Q: The target is a pentapeptide repeat-containing protein from Actinomycetota: MRSYKLLAVTAAGLLALSGCATAGSDTPNAQEGSVVNGCKIQPNTDCKGAKLAGADLHDANLSGANLEGADLTGTNLMSSNLTNANLSGAKVWYTDLQSADLTGAKTTGAEFANANLIHATCPDGSEAVNSQCPNV

The starting binder is a nanobody, numbered sequentially along its chain: QVQLVESGGGLVQPGGSLRLSCAASGFTFSQYFMSWVRQAPGEGFEWVSSIAWDGFTLDGDSAKGRFTTSRDDAKNTLYLQMSNLQPEDTGVYYCATSRYVMAIGSFESWGQGTQVTVSS

The predicted pose of the binder on its target:
Amino acid sequence: MRSYKLLAVTAAGLLALSGCATAGSDTPNAQEGSVVNGCKIQPNTDCKGAKLAGADLHDANLSGANLEGADLTGTNLMSSNLTNANLSGAKVWYTDLQSADLTGAKTTGAEFANANLIHATCPDGSEAVNSQCPNV
Amino acid sequence: QVQLVESGGGLVQPGGSLRLSCAASGFTFSQYFMSWVRQAPGEGFEWVSSIAWDGFTLDGDSAKGRFTTSRDDAKNTLYLQMSNLQPEDTGVYYCATSRYVMAIGSFESWGQGTQVTVSS
């Protein structure tokens, strides 16, 4: 068993990462400083190759984070701060990036497939059009 | 109104199989992620699996190698085929749905659950 089975279980309202924060309809910064599969959720964190598939990281501050080669399949990154993050080579499949800020993010070799980019800020600072960014 | 109704649970011996169904109504089923979540007696919820609108699946550790998740958009029905069931698989199995989140996050609606009991 891995602790992130518990994260999947808590998707029904018992989120392990929300234990220190208000668990109501909004949980701003609930993931701040928490550890998800060895990735500490904070600015400038080194989470190269992190296995974050299915994780709930909405509203997370990952500015400047190294997410090179990370698996973000099905990850909830809605309204997250990914400014200047390194997403090179990351697997961004079915990832929810609605309203996320990707300004300055490195996306070389990243695989964006079926990602939700509605209202996201693209790496070049433009707003996504039709859930797509020009550099992804 | 959104409605999710699970069925197919029951009593089964270790090593046995069950197929769960979730009948959905009140939303555009073909546009939503669908998920299975379970709760063992006295435990919190455990995510089992999710399936996207195009059939792509993401399985939790408990489901890998033993459970198969599928959907039939014509029948608005989600399925979970479970095999090689063990006592630790005992629990209430819930169907849940979300427009934007596949595996983790805020599920928008839940069913009432169906009981699966695996006992020797």
């Amino acid at each position: 068993m891995r602790s992130y089975k518990l994260l999947a279980v808590t998707a029904a309202g018992l989120l392990a990462l929300s234990g220190c924060a208000t668990a109501g309809s909004d949980t701003p910064n609930a993931q701040e400083g928490s550890v998800v599969n060895g990735c500490k959720i904070q600015p400038n964190t080194d989470c190269k190759g992190a296995k974050l598939a299915g994780a709930d990281l909405h509203d997370a501050n990952l500015s400047g984070a190294n997410l090179e080669g990370a698996d973000l399949t099905g990850t909830n990154l809605m309204s997250s701060n990914l400014t200047n993050a390194n997403l090179s080579g990351a697997k961004v499949w079915y990832t929810d990036l609605q309203s996320a800020d990707l300004t300055g993010a490195k996306t070389t070799g990243a695989e964006f497939a079926n990602a939700n980019l509605i209202h996201a800020t693209c790496p070049d600072g433009s707003e996504a059009v039709n859930s797509q960014c020009p550099n992804v | 109104q959104v409605q999710l109704v699970e069925s197919g649970g029951g009593l089964v011996q270790p090593g046995g199989s069950l197929r769960l169904s979730c009948a959905a109504s009140g939303f555009t089923f073909s546009q939503y992620f669908m998920s299975w979540v379970r709760q063992a007696p006295g435990e919190g919820f455990e995510w089992v699996s999710s399936i996207a609108w195009d059939g792509f699946t993401l399985d939790g550790d408990s489901a890998k190698g033993r459970f198969t998740t599928s959907r039939d958009d014509a029948k608005n029905t989600l399925y979970l085929q479970m095999s090689n069931l063990q006592p630790e698989d005992t629990g209430v199995y819930y169907c849940a749905t979300s427009r934007y989140v596949m595996a983790i996050g805020s599920f928008e609606s839940w069913g009432q659950g169906t009981q699966v009991t695996v006992s020797s």

A: All structures and outcomes here come from a prediction model, so they are plausible estimates rather than measurements.

Q: What does M102H do in the binder's CDR3?

A: It scores below the starting design. Met102 lies against the target's Gly74 and Tyr94, while the histidine design has no reliable pose. A flexible, nonpolar chain may fit there better than a polar ring.

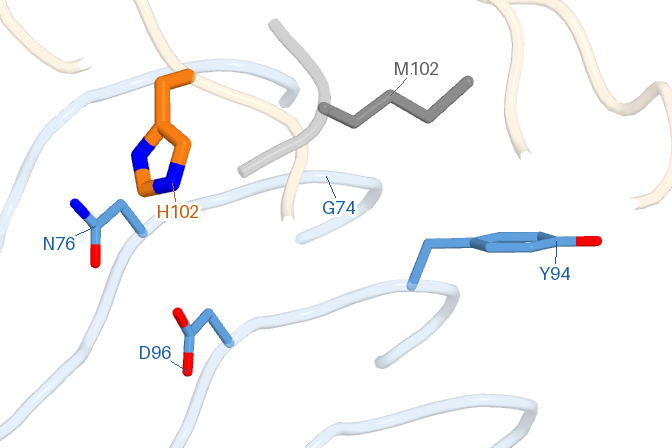
M102H near target Gly74 and Tyr94, with the old side chain gray, the new one orange and target residues blue. Here and below, any dashes link polar atoms that lie close in one sampled model; some don't hold up in repeat predictions, and the text doesn't count them.

Q: And A52D, in CDR2?

A: Predicted affinity decreases sharply. Ala52 rests against the target's Tyr94, and with aspartate the model cannot place the binder confidently. The spot probably has little room for added bulk or charge.

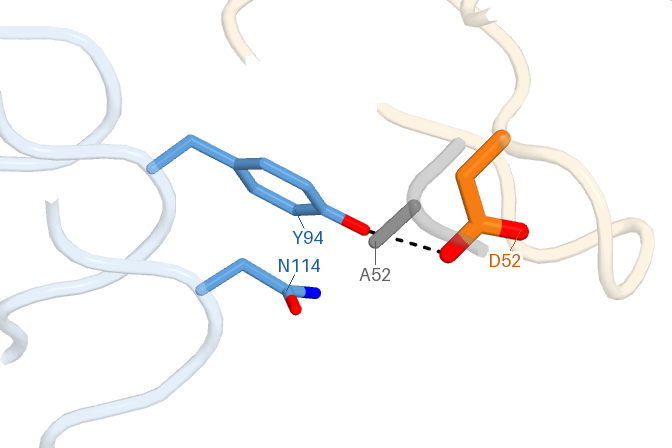
A52D beside target Tyr94 and Asn114.

Q: What about V101L/F107I in CDR3?

A: This design is far less likely to bind, by the model. Val101 touches the target's Asn76, while Phe107 has no consistent partner. Both positions stay hydrophobic, yet no dependable pose emerges, and neither substitution can be blamed alone.

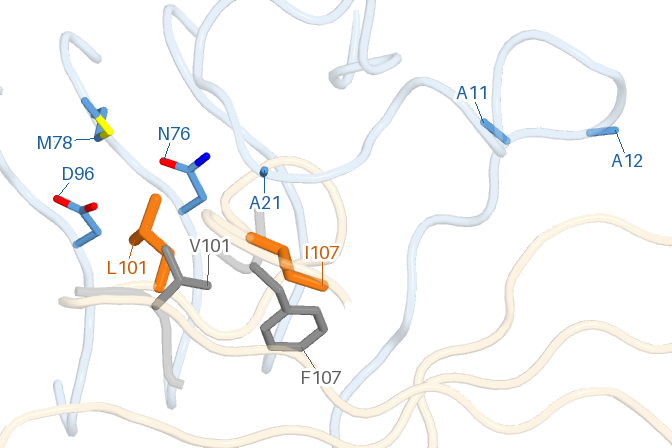
V101L/F107I with target Ala12, Asn76 and Asp96.

Q: How does I104V fare in the same loop?

A: It scores about level with the start, which remains the best design so far. Ile104 grazes the target's Gly54 and Asp56, and the shorter valine grazes Thr27 and Asp56. The binder shifts, and its Val101 leaves the target's Asn76. Trading one marginal fit for another seems to matter little.

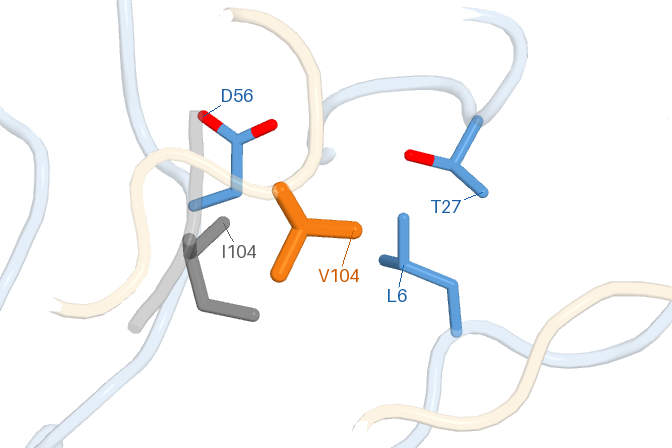
I104V with target Leu6, Thr27 and Asp56.

Q: What happens with the polar pair M102N/A103S?

A: Predicted affinity decreases. Met102's packing on the target's Gly74 and Tyr94 gives way to a backbone hydrogen bond with Tyr4. Ala103 sits against target Gly54, whereas serine hydrogen-bonds to Asn76. As the binder moves, its Leu58 and Val101 lose target Ala53 and Asn76, respectively. The new bonds apparently do not repay the lost packing.

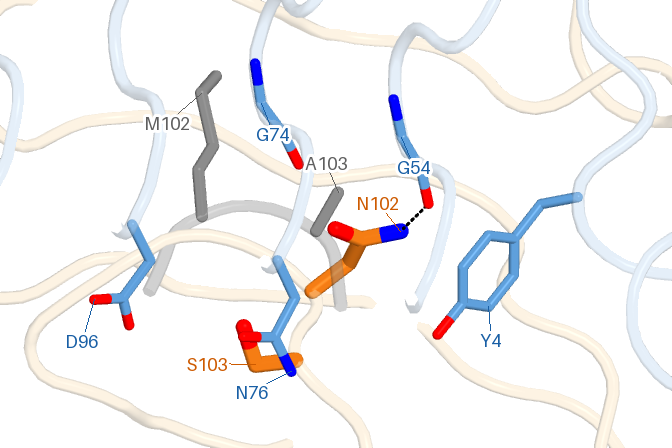
M102N/A103S among target Tyr4, Gly54, Gly74 and Asn76.

Q: What does Y100I do, also in CDR3?

A: It scores far below the start. Tyr100 leans on the target's Asn116, and isoleucine leaves the pose uncertain. A branched chain may be unable to cover that surface as a flat ring does.

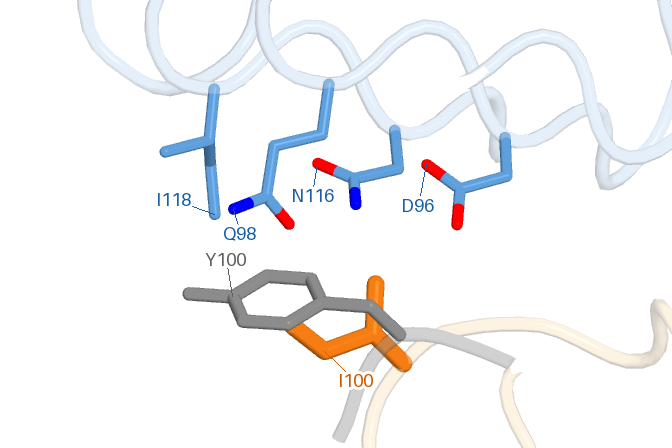
Y100I near target Gln98, Asn116 and Ile118.

Q: And Y100V?

A: Predicted affinity again decreases steeply. The smaller valine gives no trustworthy pose to replace the one with tyrosine on target Asn116. Together, the two designs suggest that this position needs tyrosine's reach, ring or hydroxyl.

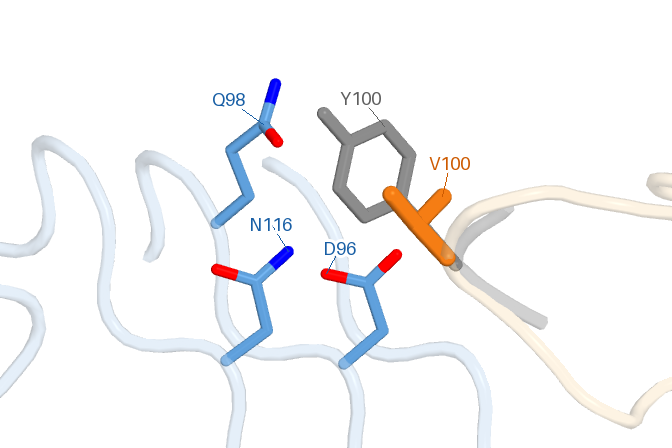
Y100V near target Asp96, Gln98 and Asn116.

Q: What about D54G in CDR2?

A: By the model, binding becomes much less likely. Asp54 both presses against and hydrogen-bonds to the target's Tyr94. Glycine has no side chain to offer and may loosen the loop, which could explain why no clear pose is found.

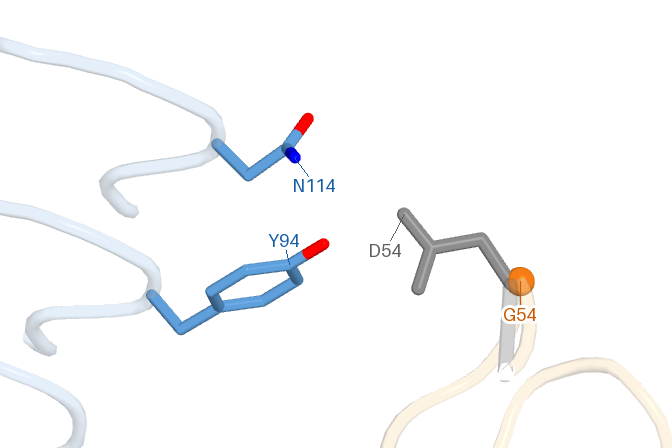
D54G beside target Tyr94 and Asn114.

Q: How does I104A compare?

A: It scores above the start and becomes the best design so far. Where isoleucine only brushes the target's Gly54 and Asp56, alanine settles against Asp56 in a shifted pose. Its small methyl group may let CDR3 approach more closely than isoleucine or valine allows.

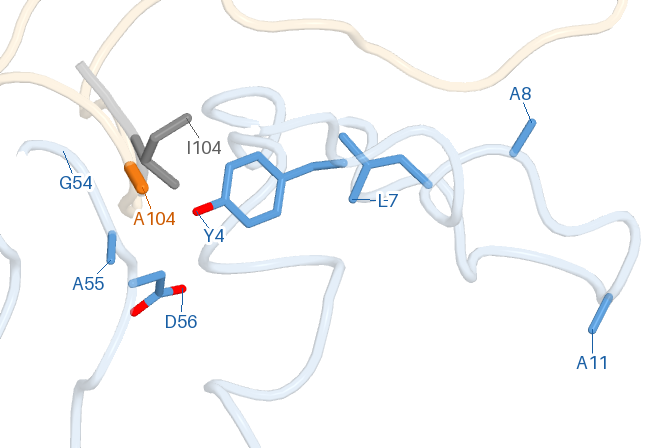
I104A with target Leu7, Gly54 and Asp56.

Q: With I104A carried forward, what does G105V/F107V do?

A: Predicted affinity decreases greatly. In CDR3, Gly105 and Phe107 skim the target's Asn76 and Cys20, respectively. Afterwards, Val105 skims target Lys5 and Leu6, and Val107 rests on Leu6. The binder shifts, bringing its Val101 against target Asp96. These contacts do not explain the drop.

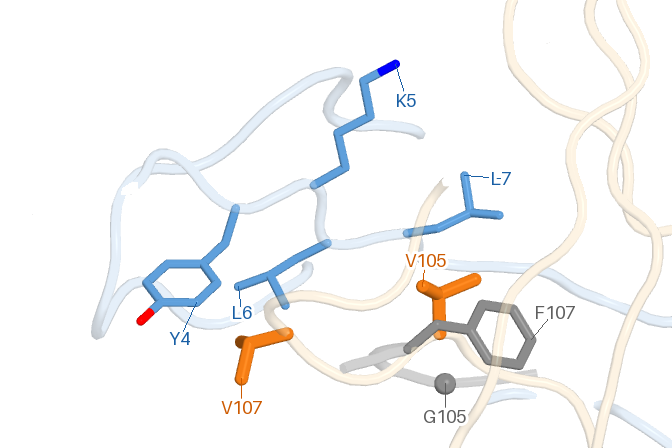
G105V/F107V near target Lys5 and Leu6.

Q: And V101G/A103G?

A: This scores far above the I104A design and is now the best design so far. Val101 only lightly meets the target's Asn76 and Asp96, and Gly101 stays just within reach of Asp96. Position 103 trades packing on target Gly54 for a backbone-to-backbone hydrogen bond with Gly74. The pose adjusts, and the binder's framework Trp47 now meets Gly54. The glycines may let the loop bend closer, though their separate contributions are unknown.

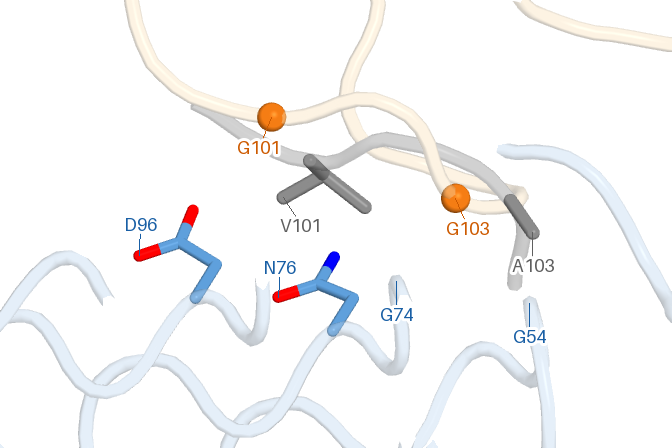
V101G/A103G with target Gly54, Gly74 and Asp96.

Q: Keeping those, what does the nearby S106G do?

A: The design is less likely to bind, by the model. Serine and glycine alike make only glancing contact with the target's Asn76, but the binder moves and its Gly103 loses the bond to target Gly74. Ser106 may help hold the loop's shape.

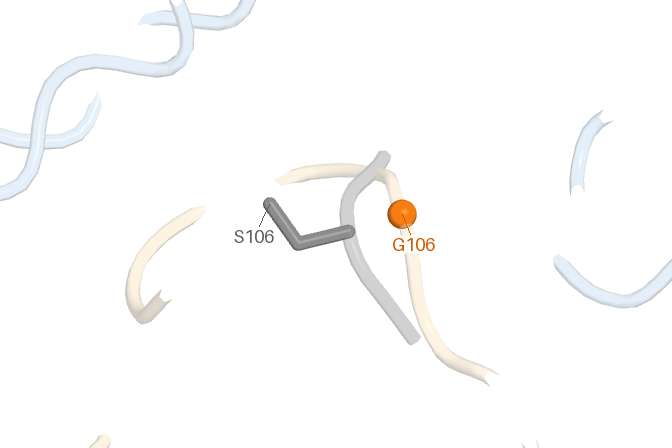
S106G, with no target residue close enough to draw.

Q: What about M102F/A104I?

A: It scores far below the best design so far. Phe102 keeps methionine's contact with the target's Gly74 and adds a backbone bond there, but loses Tyr94. Ala104, which by now touches target Leu7 and bonds to Gly54's backbone, becomes an isoleucine lying against Leu6 and Val9. The binder sits differently, perhaps because the bulkier loop no longer fits.

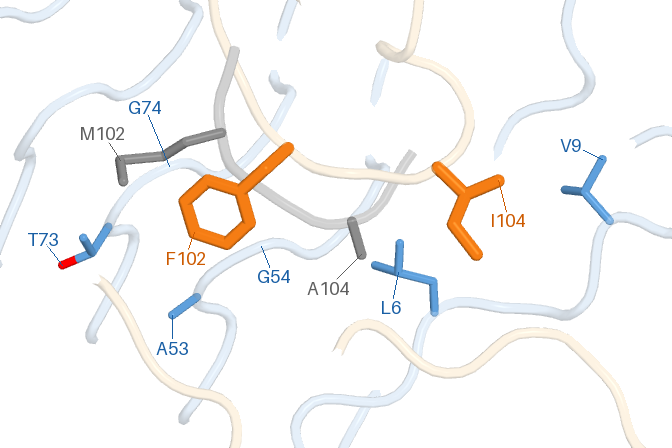
M102F/A104I with target Leu6, Val9 and Gly74.

Q: How does F107Q fare?

A: Predicted affinity increases, making this the best design so far. Phe107 hardly reaches the target's Tyr4, whereas glutamine hydrogen-bonds to it. The binder's Trp47 also gains contact with Tyr4, and its Leu58 with target Gly74. An amide can donate or accept hydrogen bonds, which probably serves better here than a loosely placed ring.

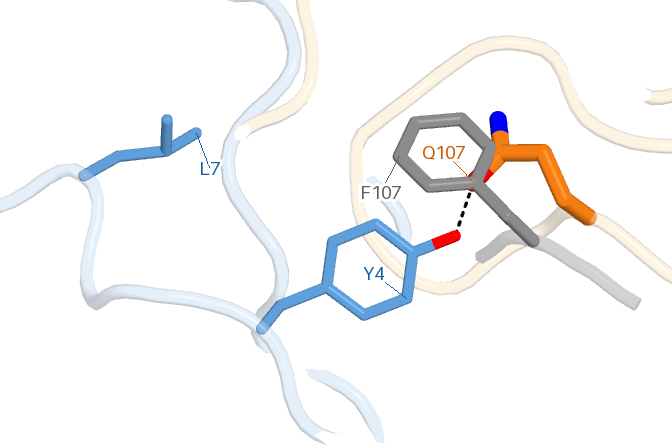
F107Q beside target Tyr4 and Leu7.

Q: With Gln107 kept, what does D54E/G103N do?

A: Binding is far less likely, by the model. Asp54 bonds to the target's Tyr94 and Gly103 to its Gly74, but the new design has no convincing pose. Glutamate may be too long, or asparagine may crowd the loop, and the pair cannot separate these possibilities.

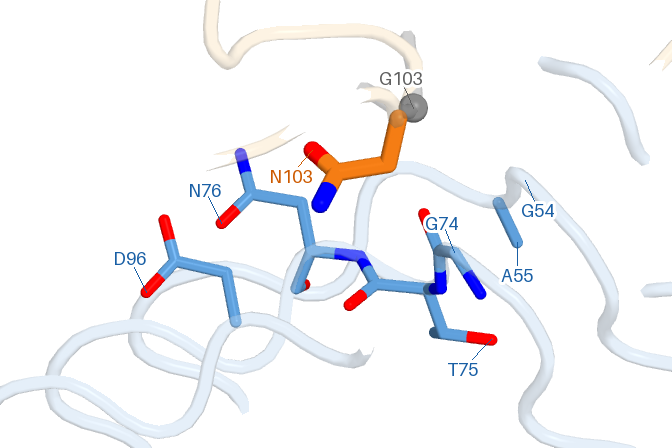
G103N near target Gly54, Gly74 and Asn76.

Q: And D54W/Y100M?

A: There is a large decrease in predicted affinity. Bulky tryptophan replaces the aspartate bonded to target Tyr94, and flexible methionine replaces the ring lying on target Asn116 and Ile118. The pose becomes unreliable, and either substitution could be responsible.

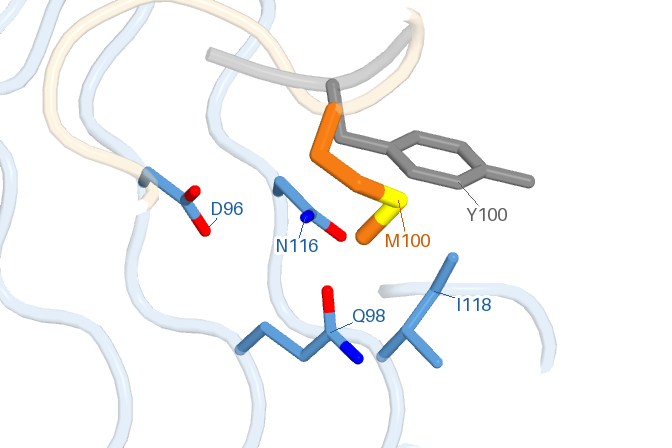
Y100M near target Gln98, Asn116 and Ile118.

Q: Which design is best overall?

A: The one carrying V101G/A103G/I104A/F107Q, which scores far above the start and has a confidently predicted interface: QVQLVESGGGLVQPGGSLRLSCAASGFTFSQYFMSWVRQAPGEGFEWVSSIAWDGFTLDGDSAKGRFTTSRDDAKNTLYLQMSNLQPEDTGVYYCATSRYGMGAGSQESWGQGTQVTVSS

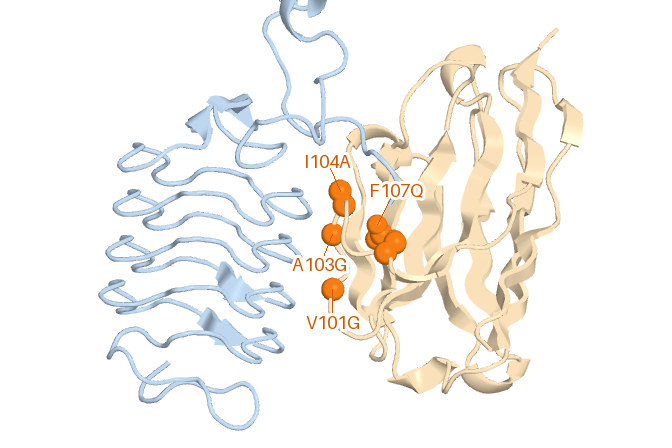
The final complex, with the target pale blue, the binder pale orange and side chains that differ from the start as orange spheres.

Q: What does this target want from a binder?

A: The predictions favor surrounding the target's Tyr94 with the binder's aromatic Phe33, Trp53 and Phe56, a small Ala52, a hydrogen-bonding Asp54 and a flexible Met102. Alongside, the binder's Tyr100 covers target Asn116 and Ile118.

In CDR3 they favor small residues, with glycines at 101 and 103 and alanine at 104, so that the backbone bonds to target Gly74 and Gly54. Serine seems to support this from 106. A polar Gln107 bonds to target Tyr4, which also meets the hydrophobic framework residues Val37, Phe45, Trp47 and Trp110.

They disfavor aspartate at binder position 52, glycine at 106, and the tested replacements of Asp54, Tyr100 and Met102. Enlarging the loop's small residues also looks risky, though that evidence comes mostly from paired substitutions.